# Nanobody mutations at the surface of an archaeal translation elongation factor-like protein

Target, a translation elongation factor-like protein from a Candidatus Diapherotrites archaeon: MDTENVVVEVGEVYNIKGIGIVIGAKIINGVLKPSMKASINGKNAIVRIIEDRGLKLLQARTGENVAVNLYGIERQDIQKGSQIEFT

Starting binder, a 116-residue nanobody (VHH): EVQLVESGGGLVQAGGSLRLFCAASGFTVSDADMAWLRQAPGKRREWVALIYSDGSTKYADSVKDRFTISRDNAKNTVSLQMNSLKPEDTAIYFCARYIGPFRYLWGQGTQVTVSS

This is the structural model for those sequences.
């Protein structure tokens, strides 16, 4: 049984009024999709929206750089340069 | 001061064509990622077309092959050619500059009404 983890590298982190936490994300492995989850600092981070410079995406594949709106975490929970595994 | 002013909206019959224009000031459109978005009555604003600074373009599936985004760098404008218009294309159309994740600068919008 083969399982592929979705891993992203965090770039800039923003807390945007009316939207919440947004990260720049480079997809290192797998395919990121809305509704995927990660455990960050004991919290469930949920992918709400994936954006490529204004374009709302249904998914982001390995090698792509996107902006990701995350629900369920605070700015201090996530840092530039870290890697996050989504399921 | 950065400003975006849309023009060219109006009333058009289904199957017809219309060209929207966006005049930009305070920045150079060819250095920016520019977009057209629209908002139909009672619906959320949705993206329609994007033109990136490198000249590449993207379109929403609902307008692909009917709409064309372009820019005129000498006039510092962005336009949207809309062909084969349908009543569901009725909306306020906004020119926008992407300025960061989930952030746009907007014009005031121009109304497009497509009658059946």
């Amino acid at each position: 049984m083969d399982t592929e983890n979705v891993v992203v590298e965090v770039g800039e982190v923003y807390n945007i009024k009316g939207i919440g936490i947004v990260i720049g994300a480079k997809i290192i492995n797998g395919v990121l999709k809305p509704s995927m989850k990660a455990s960050i600092n004991g919290k469930n981070a949920i992918v709400r929206i994936i954006e490529d410079r204004g374009l709302k995406l249904l998914q982001a594949r390995t090698g792509e750089n996107v902006a990701v709106n995350l629900y369920g975490i605070e700015r201090q929970d996530i840092q530039k340069g870290s890697q996050i595994e989504f399921t | 001061e950065v400003q975006l002013v849309e023009s060219g909206g109006g009333l058009v019959q289904a199957g017809g064509s219309l060209r929207l224009f966006c005049a930009a000031s305070g920045f150079t459109v060819s250095d920016a990622d520019m977009a057209w978005l629209r908002q139909a009555p009672g619906k959320r604003r949705e993206w329609v077309a994007l033109i990136y600074s490198d000249g590449s373009t993207k379109y929403a599936d609902s307008v692909k092959d009917r709409f064309t985004i372009s820019r005129d760098n000498a006039k510092n404008t962005v336009s949207l050619q809309m062909n084969s218009l349908k009543p569901e294309d009725t909306a306020i159309y906004f020119c926008a500059r992407y300025i960061g994740p989930f952030r746009y600068l907007w014009g005031q919008g121009t109304q497009v009404t497509v009658s059946s």

The target site comprises the strand residues Tyr14, Ile16, Ile19, Val22, Ile49, Glu51, Ala67 and Asn69 and the loop from Asp52 to Lys56. The binder initially meets the strands with CDR3, and the loop with CDR2, CDR3 and framework Trp47. Numbering is sequential along each chain and follows no antibody scheme. All structures and outcomes here are computed, and none is measured.

## Round 1

Leu50Met, Tyr98Glu and Gly100Thr together seem to hurt predicted binding. In the starting design, binder Leu50 (CDR2) rests against target Leu55, Tyr98 (CDR3) hydrogen-bonds to target Glu51, and Gly100 has no steady partner. The variant cannot be placed reliably, but a glutamate at 98 would plausibly repel Glu51.

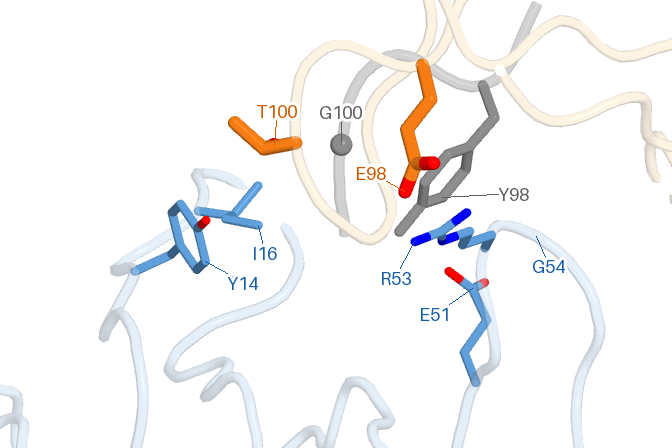
Tyr98Glu and Gly100Thr with target Tyr14, Glu51 and Arg53, showing old side chains in gray, new ones in orange and target residues in blue. Dashes in these pictures mark polar contacts in a single prediction; the text counts only contacts that most of the models share.

## Round 2

With Tyr52Ile, Tyr98Arg, Phe102Ser and Tyr104Lys, predicted affinity falls far below the running best. Binder Phe102 normally sits among target Ile19, Val22, Ile49 and Ala67, while the three tyrosines contact Arg53 or Gly54 in the target loop. No dependable pose emerges. Serine probably leaves the nonpolar patch uncovered, although four aromatic rings are lost at once.

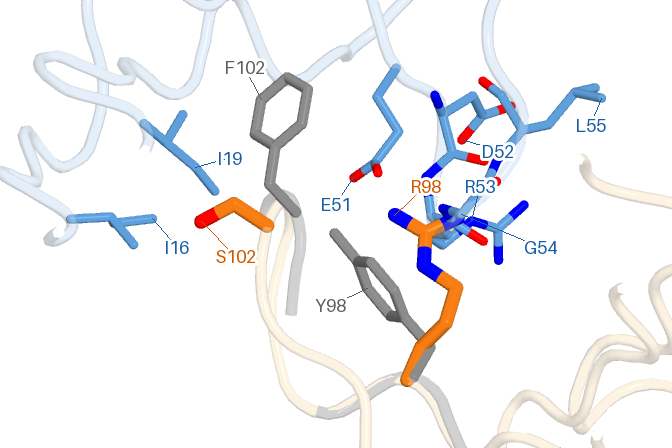
Phe102Ser and Tyr98Arg, overlaid on the earlier pose, with target Ile19, Glu51 and Arg53.

## Round 3

Asp54Ser with Tyr98Phe is predicted to disfavor complex formation. Binder Asp54 (CDR2) has no stable contact, and phenylalanine at 98 lacks the hydroxyl that bonds to target Glu51. The variant's placement is uncertain, and the loss cannot be assigned to either mutation.

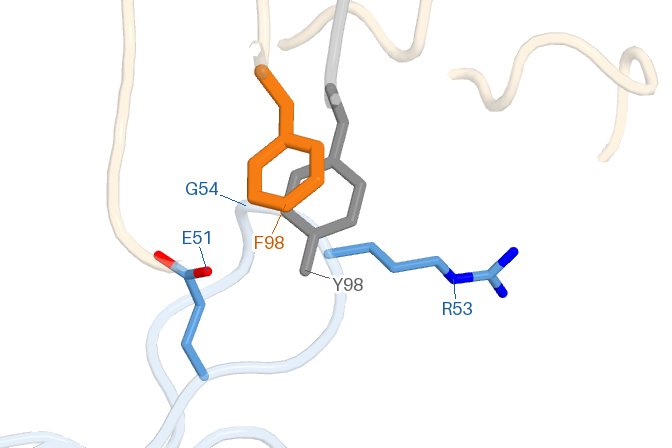
Tyr98Phe with target Glu51, Arg53 and Gly54.

## Round 4

Asp33Ser, Tyr98Leu and Pro101Leu appear to weaken modelled binding. Before mutation, binder Asp33 (CDR1) grazes target Arg53, and Pro101 (CDR3) lies against target Tyr14 and Ala67. The new contacts are unresolved. Leucine at 98 offers neither a flat ring nor a hydrogen bond, which may contribute.

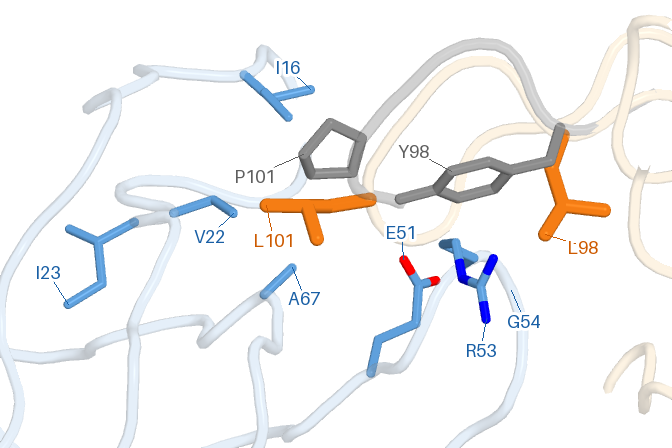
Pro101Leu and Tyr98Leu, overlaid on the earlier pose, with target Val22, Glu51, Arg53 and Ala67.

## Round 5

The Ile99Leu, Gly100Phe variant has higher predicted affinity than the running best and replaces it. Binder residue 99 has no steady contact in either form, whereas Phe100 now reaches target Tyr14 and Ala67. Binder Pro101 trades Ala67 for Ile16, and Tyr52 gains a hydrogen bond to the target Arg53 backbone. Covering nonpolar surface with the new ring is the likeliest benefit, though the two mutations are not separated.

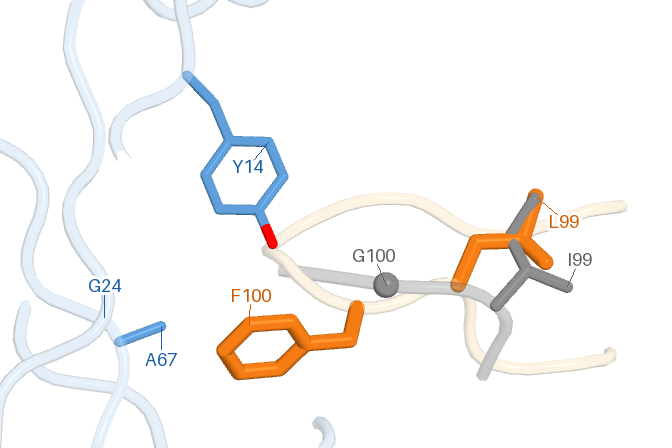
Gly100Phe and Ile99Leu with target Tyr14, Gly24 and Ala67.

## Round 6

Tyr52Asp with Phe100Val is expected to disfavor the complex. Binder Asp52 and Asp33 both form salt bridges with target Arg53, but the smaller Val100 keeps only Tyr14. Binder Leu50 and Lys58 lose target Leu55, and Tyr98 loses its bond to Glu51. The added charge pairing apparently does not make up for these losses.

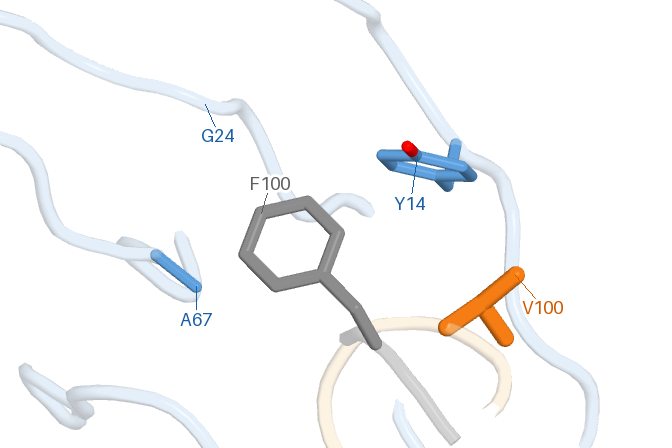
Phe100Val with target Tyr14, Gly24 and Ala67.

## Round 7

Tyr52Gln, Tyr98Phe and Arg103Asn seem to hurt predicted binding severely. In the running best, binder Tyr52 lies along target Arg53, Tyr98 bonds to Glu51, and Arg103 (CDR3) touches Ile16. The model cannot settle on a pose. The smaller amides at 52 and 103 may cover their partners poorly.

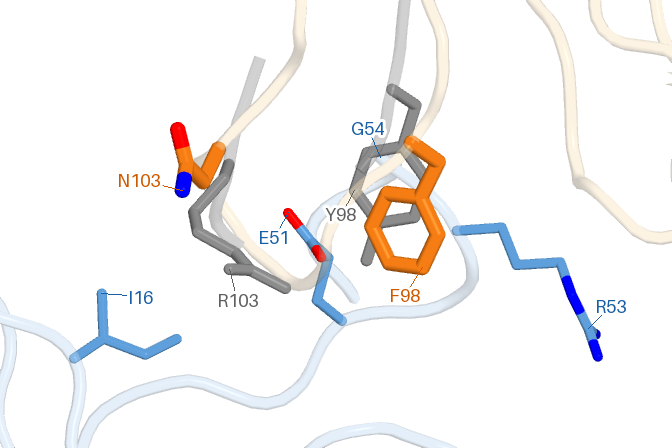
Tyr98Phe and Arg103Asn with target Ile16, Glu51 and Arg53.

## Round 8

With Tyr98Phe, Phe102Met and Tyr104Trp, computed affinity rises, and this variant becomes the running best. Binder Phe98 stays against target Glu51, Arg53 and Gly54 without the hydrogen bond, so that bond is dispensable here. Met102 keeps the contacts of Phe102, including its backbone bond to Glu51, as suits a flexible nonpolar side chain. Trp104 lies against target Gly54 in place of tyrosine's hydrogen bond. These contacts do not clearly explain the gain.

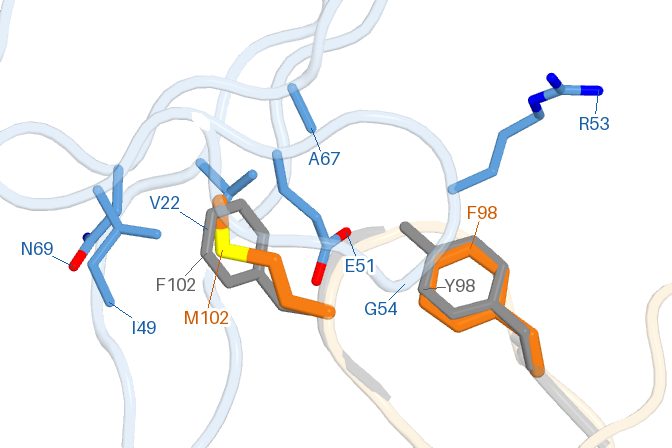
Phe102Met and Tyr98Phe with target Val22, Ile49, Glu51 and Arg53.

## Round 9

Phe100Trp with Pro101Ala is predicted to disfavor complex formation strongly. Binder Phe100 had covered target Tyr14 and Ala67, and Pro101 had touched Tyr14, Ile16 and Val22. No trustworthy pose is found. Tryptophan may be too bulky at 100, or alanine too small to cover the strands.

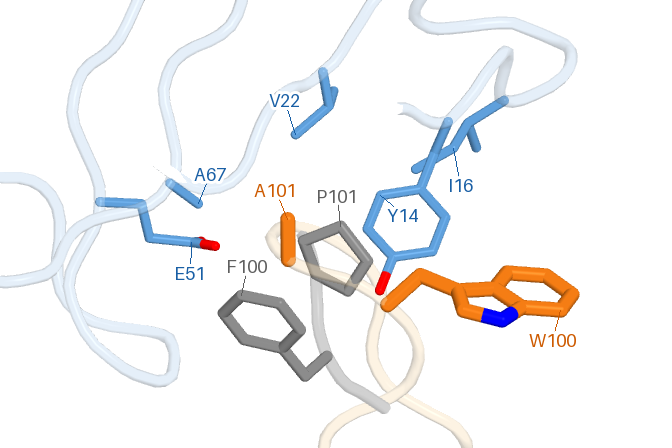
Pro101Ala and Phe100Trp with target Tyr14, Ile16, Val22 and Ala67.

## Round 10

Leu50Phe and Pro101Glu appear very damaging to modelled binding. They alter the binder's contacts with target Leu55 and with Tyr14, Ile16 and Val22, respectively, and the resulting arrangement is uncertain. Glutamate at 101 would bring a charge onto nonpolar surface near target Glu51, a plausible penalty.

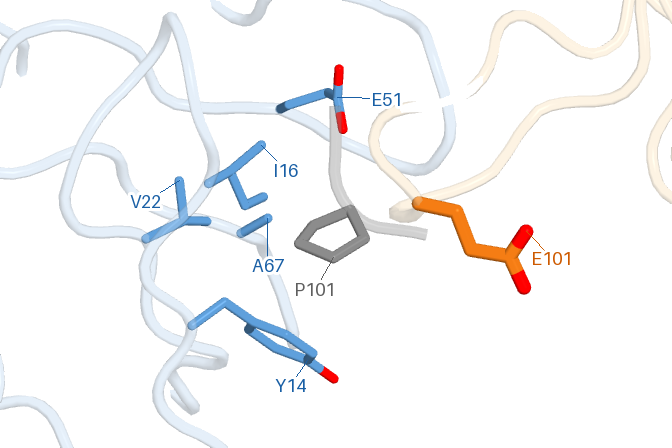
Pro101Glu, overlaid on the earlier pose, with target Tyr14, Ile16, Val22 and Glu51.

## Round 11

For Asp33Asn, Leu50Arg, Tyr52Ile and Met102Lys, predicted affinity drops steeply relative to the running best. Binder residues 33 and 52 had faced target Arg53, Leu50 had met Leu55, and Met102 had filled the patch around Val22 and Ile49. The variant has no reliable placement. Positive charges at two hydrophobic contacts are probably costly, even with target Glu51 nearby.

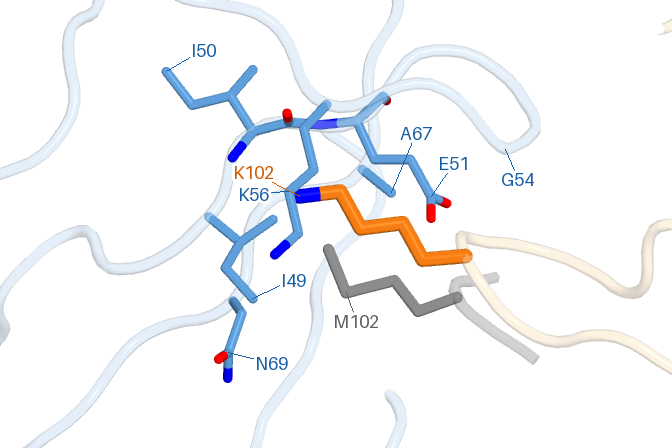
Met102Lys, overlaid on the earlier pose, with target Ile49, Glu51 and Ala67.

## Round 12

Tyr52Trp, Phe98Leu and Arg103Lys likely disfavor the modelled complex. Binder Trp52 keeps the bond to the target Arg53 backbone and also reaches Leu55, and Lys103 retains Ile16. Leu98, however, touches only Arg53, giving up Glu51 and Gly54, while binder Pro101 slips from Ile16 and Val22. Losing the ring at 98 is a reasonable suspect.

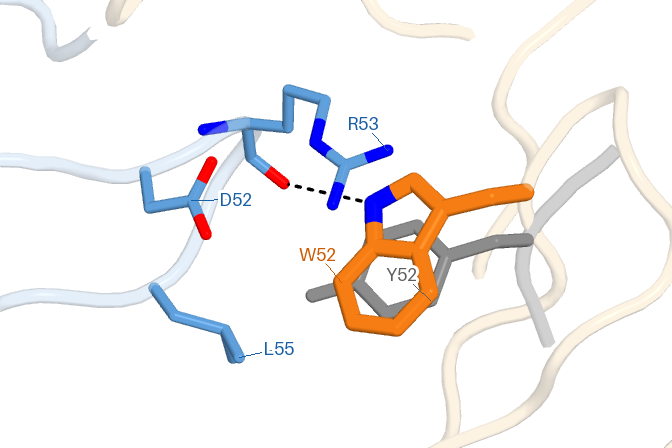
Tyr52Trp with target Asp52, Arg53 and Leu55.

## Round 13

Tyr52Trp, Phe98Tyr, Pro101Phe and Met102Phe seem to help predicted binding, and all four enter the running best. Binder Phe101 takes over much of the patch formerly held by residue 102, contacting target Ile16, Ile19, Val22, Ile49, Glu51 and Asn69. Phe102 shifts toward target Gly54, Leu55 and Lys56 while keeping Ile49 and its backbone bond to Glu51.

Binder Tyr98 again bonds to Glu51, Trp52 spans target Arg53 and Leu55, Asp33 forms a salt bridge with Arg53, and Lys58 regains Leu55. Broader aromatic coverage of strands and loop may account for the gain, but no mutation is isolated.

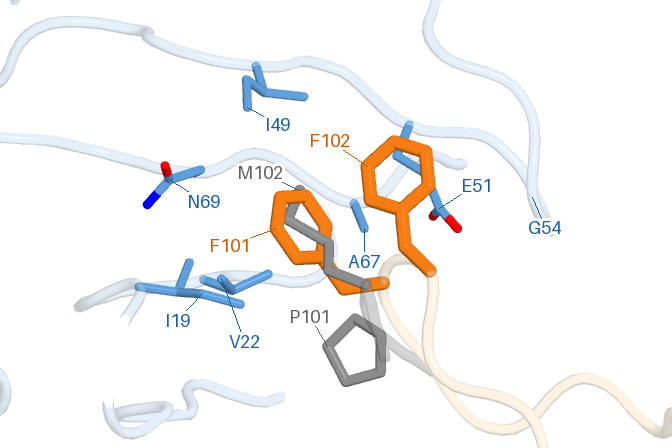
Met102Phe and Pro101Phe with target Ile19, Val22, Ile49, Glu51 and Gly54.

## Round 14

The Asp33Leu, Leu50Asp variant has much lower computed affinity than the running best. The pose shifts: binder Asp50 takes over the salt bridge to target Arg53, and the Leu33 backbone bonds to target Glu12. Binder Trp47 leaves Leu55 and Trp52 leaves Arg53. Swapping the charged and nonpolar positions seems to disrupt the fit around the target loop.

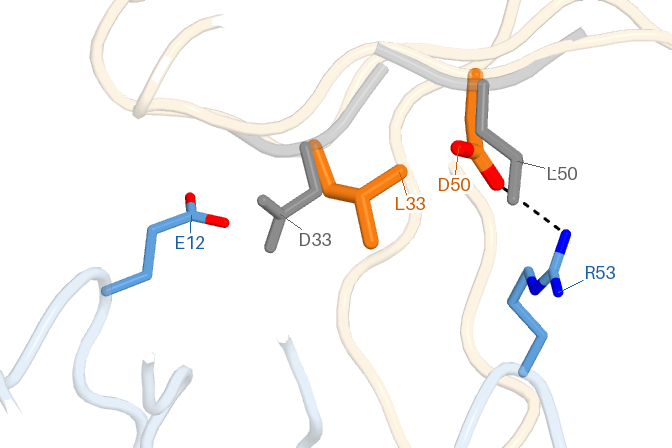
Asp33Leu and Leu50Asp, with the old binder overlaid on the new pose, beside target Glu12 and Arg53.

## Round 15

Asp33Gly with Lys58Leu is expected to disfavor complex formation markedly. Glycine cannot make the binder's salt bridge to target Arg53, and Lys58 (CDR2) had leaned on target Leu55. The pose is unresolved. The lost charge pair may matter, though a cost from Leu58 cannot be excluded.

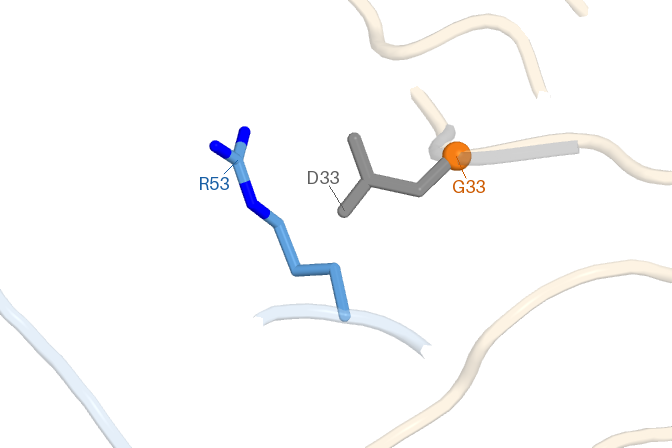
Asp33Gly, overlaid on the earlier pose, with target Arg53.

## Round 16

Leu50Val and Phe102Tyr seem to hurt predicted binding badly. Binder Leu50 had touched target Leu55, and Phe102 had sat between Ile49 and the loop. No credible pose shows what replaces these contacts. Valine may fall short of Leu55, or the added hydroxyl may lack room or a partner.

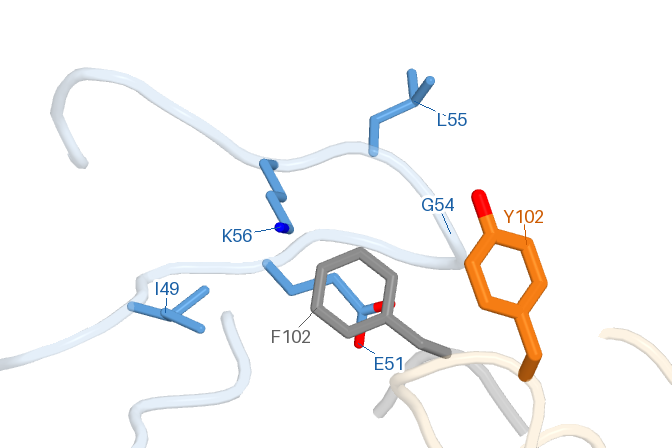
Phe102Tyr with target Ile49, Glu51, Leu55 and Lys56.

## Round 17

With Phe100Gly and Phe101Pro, both reversions to starting residues, predicted affinity decreases sharply from the running best. Binder Gly100 loses target Tyr14 and only brushes Glu51, and Pro101 touches just Ala67. Phe102 moves back toward target Ile19 and Val22, and the salt bridge from binder Asp33 to Arg53 disappears. The two rings thus appear jointly important.

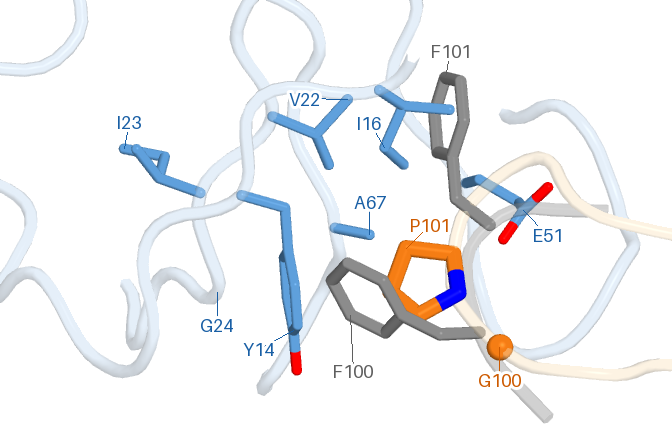
Phe101Pro and Phe100Gly with target Tyr14, Val22, Glu51 and Ala67.

## Round 18

Leu50Phe, Phe100Leu and Phe101Ala are predicted to disfavor the complex heavily. Binder Phe50 keeps target Leu55 and adds Gly54, and Leu100 retains Tyr14, but Ala101 reaches only Tyr14 and Val22. The Asp33 salt bridge and the Phe102 backbone bond are also lost. Alanine probably underfills the nonpolar patch.

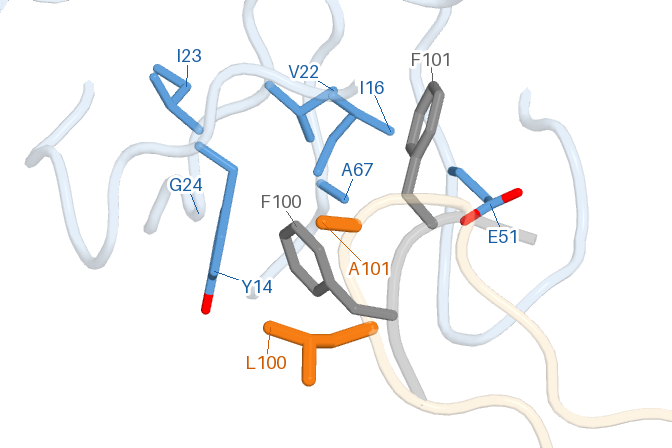
Phe101Ala and Phe100Leu with target Tyr14, Ile16, Val22 and Glu51.

## The best design and what the target favors

The round 13 variant is the best overall: EVQLVESGGGLVQAGGSLRLFCAASGFTVSDADMAWLRQAPGKRREWVALIWSDGSTKYADSVKDRFTISRDNAKNTVSLQMNSLKPEDTAIYFCARYLFFFRWLWGQGTQVTVSS

It differs from the start by Tyr52Trp, Ile99Leu, Gly100Phe, Pro101Phe and Tyr104Trp. Its predicted binding is far better than that of the starting design, and its modelled interface carries moderate confidence.

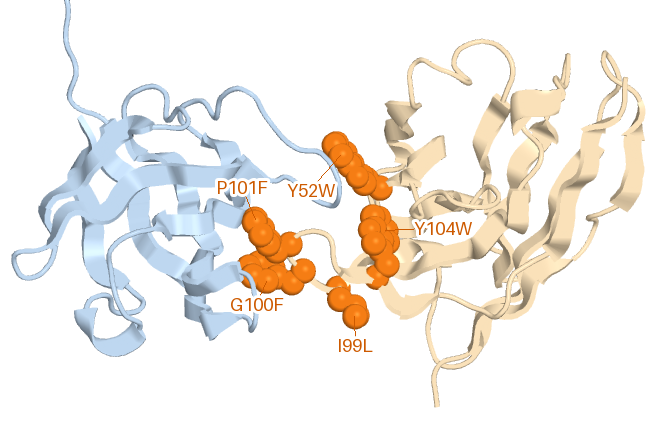
The whole final complex, with the target in pale blue, the binder in pale orange and side chains that differ from the start as orange spheres.

On the target strands, the predictions favor large nonpolar CDR3 side chains: phenylalanine at binder position 100 against Tyr14, at 101 over Ile16, Ile19, Val22 and Ile49, and at 102 between Ile49 and the loop. Methionine also serves at 102 when 101 is proline. Position 98 suits an aromatic ring beside target Glu51 and Arg53, with the hydrogen bond optional, and Arg103 supplies a contact with Ile16.

At the target loop, the predictions favor tryptophan or tyrosine at binder position 52 and aspartate at 33, both facing Arg53, with Trp47, Leu50 and Lys58 around Leu55. They argue against charge at 50, 101 or 102, against shrinking the rings at 98 and 100 to 102, and against trading nonpolar contacts for extra salt bridges. Every variant replacing Leu50 fares worse, as do those with Trp100 or Tyr102. Because mutations always come in groups, each preference remains an inference.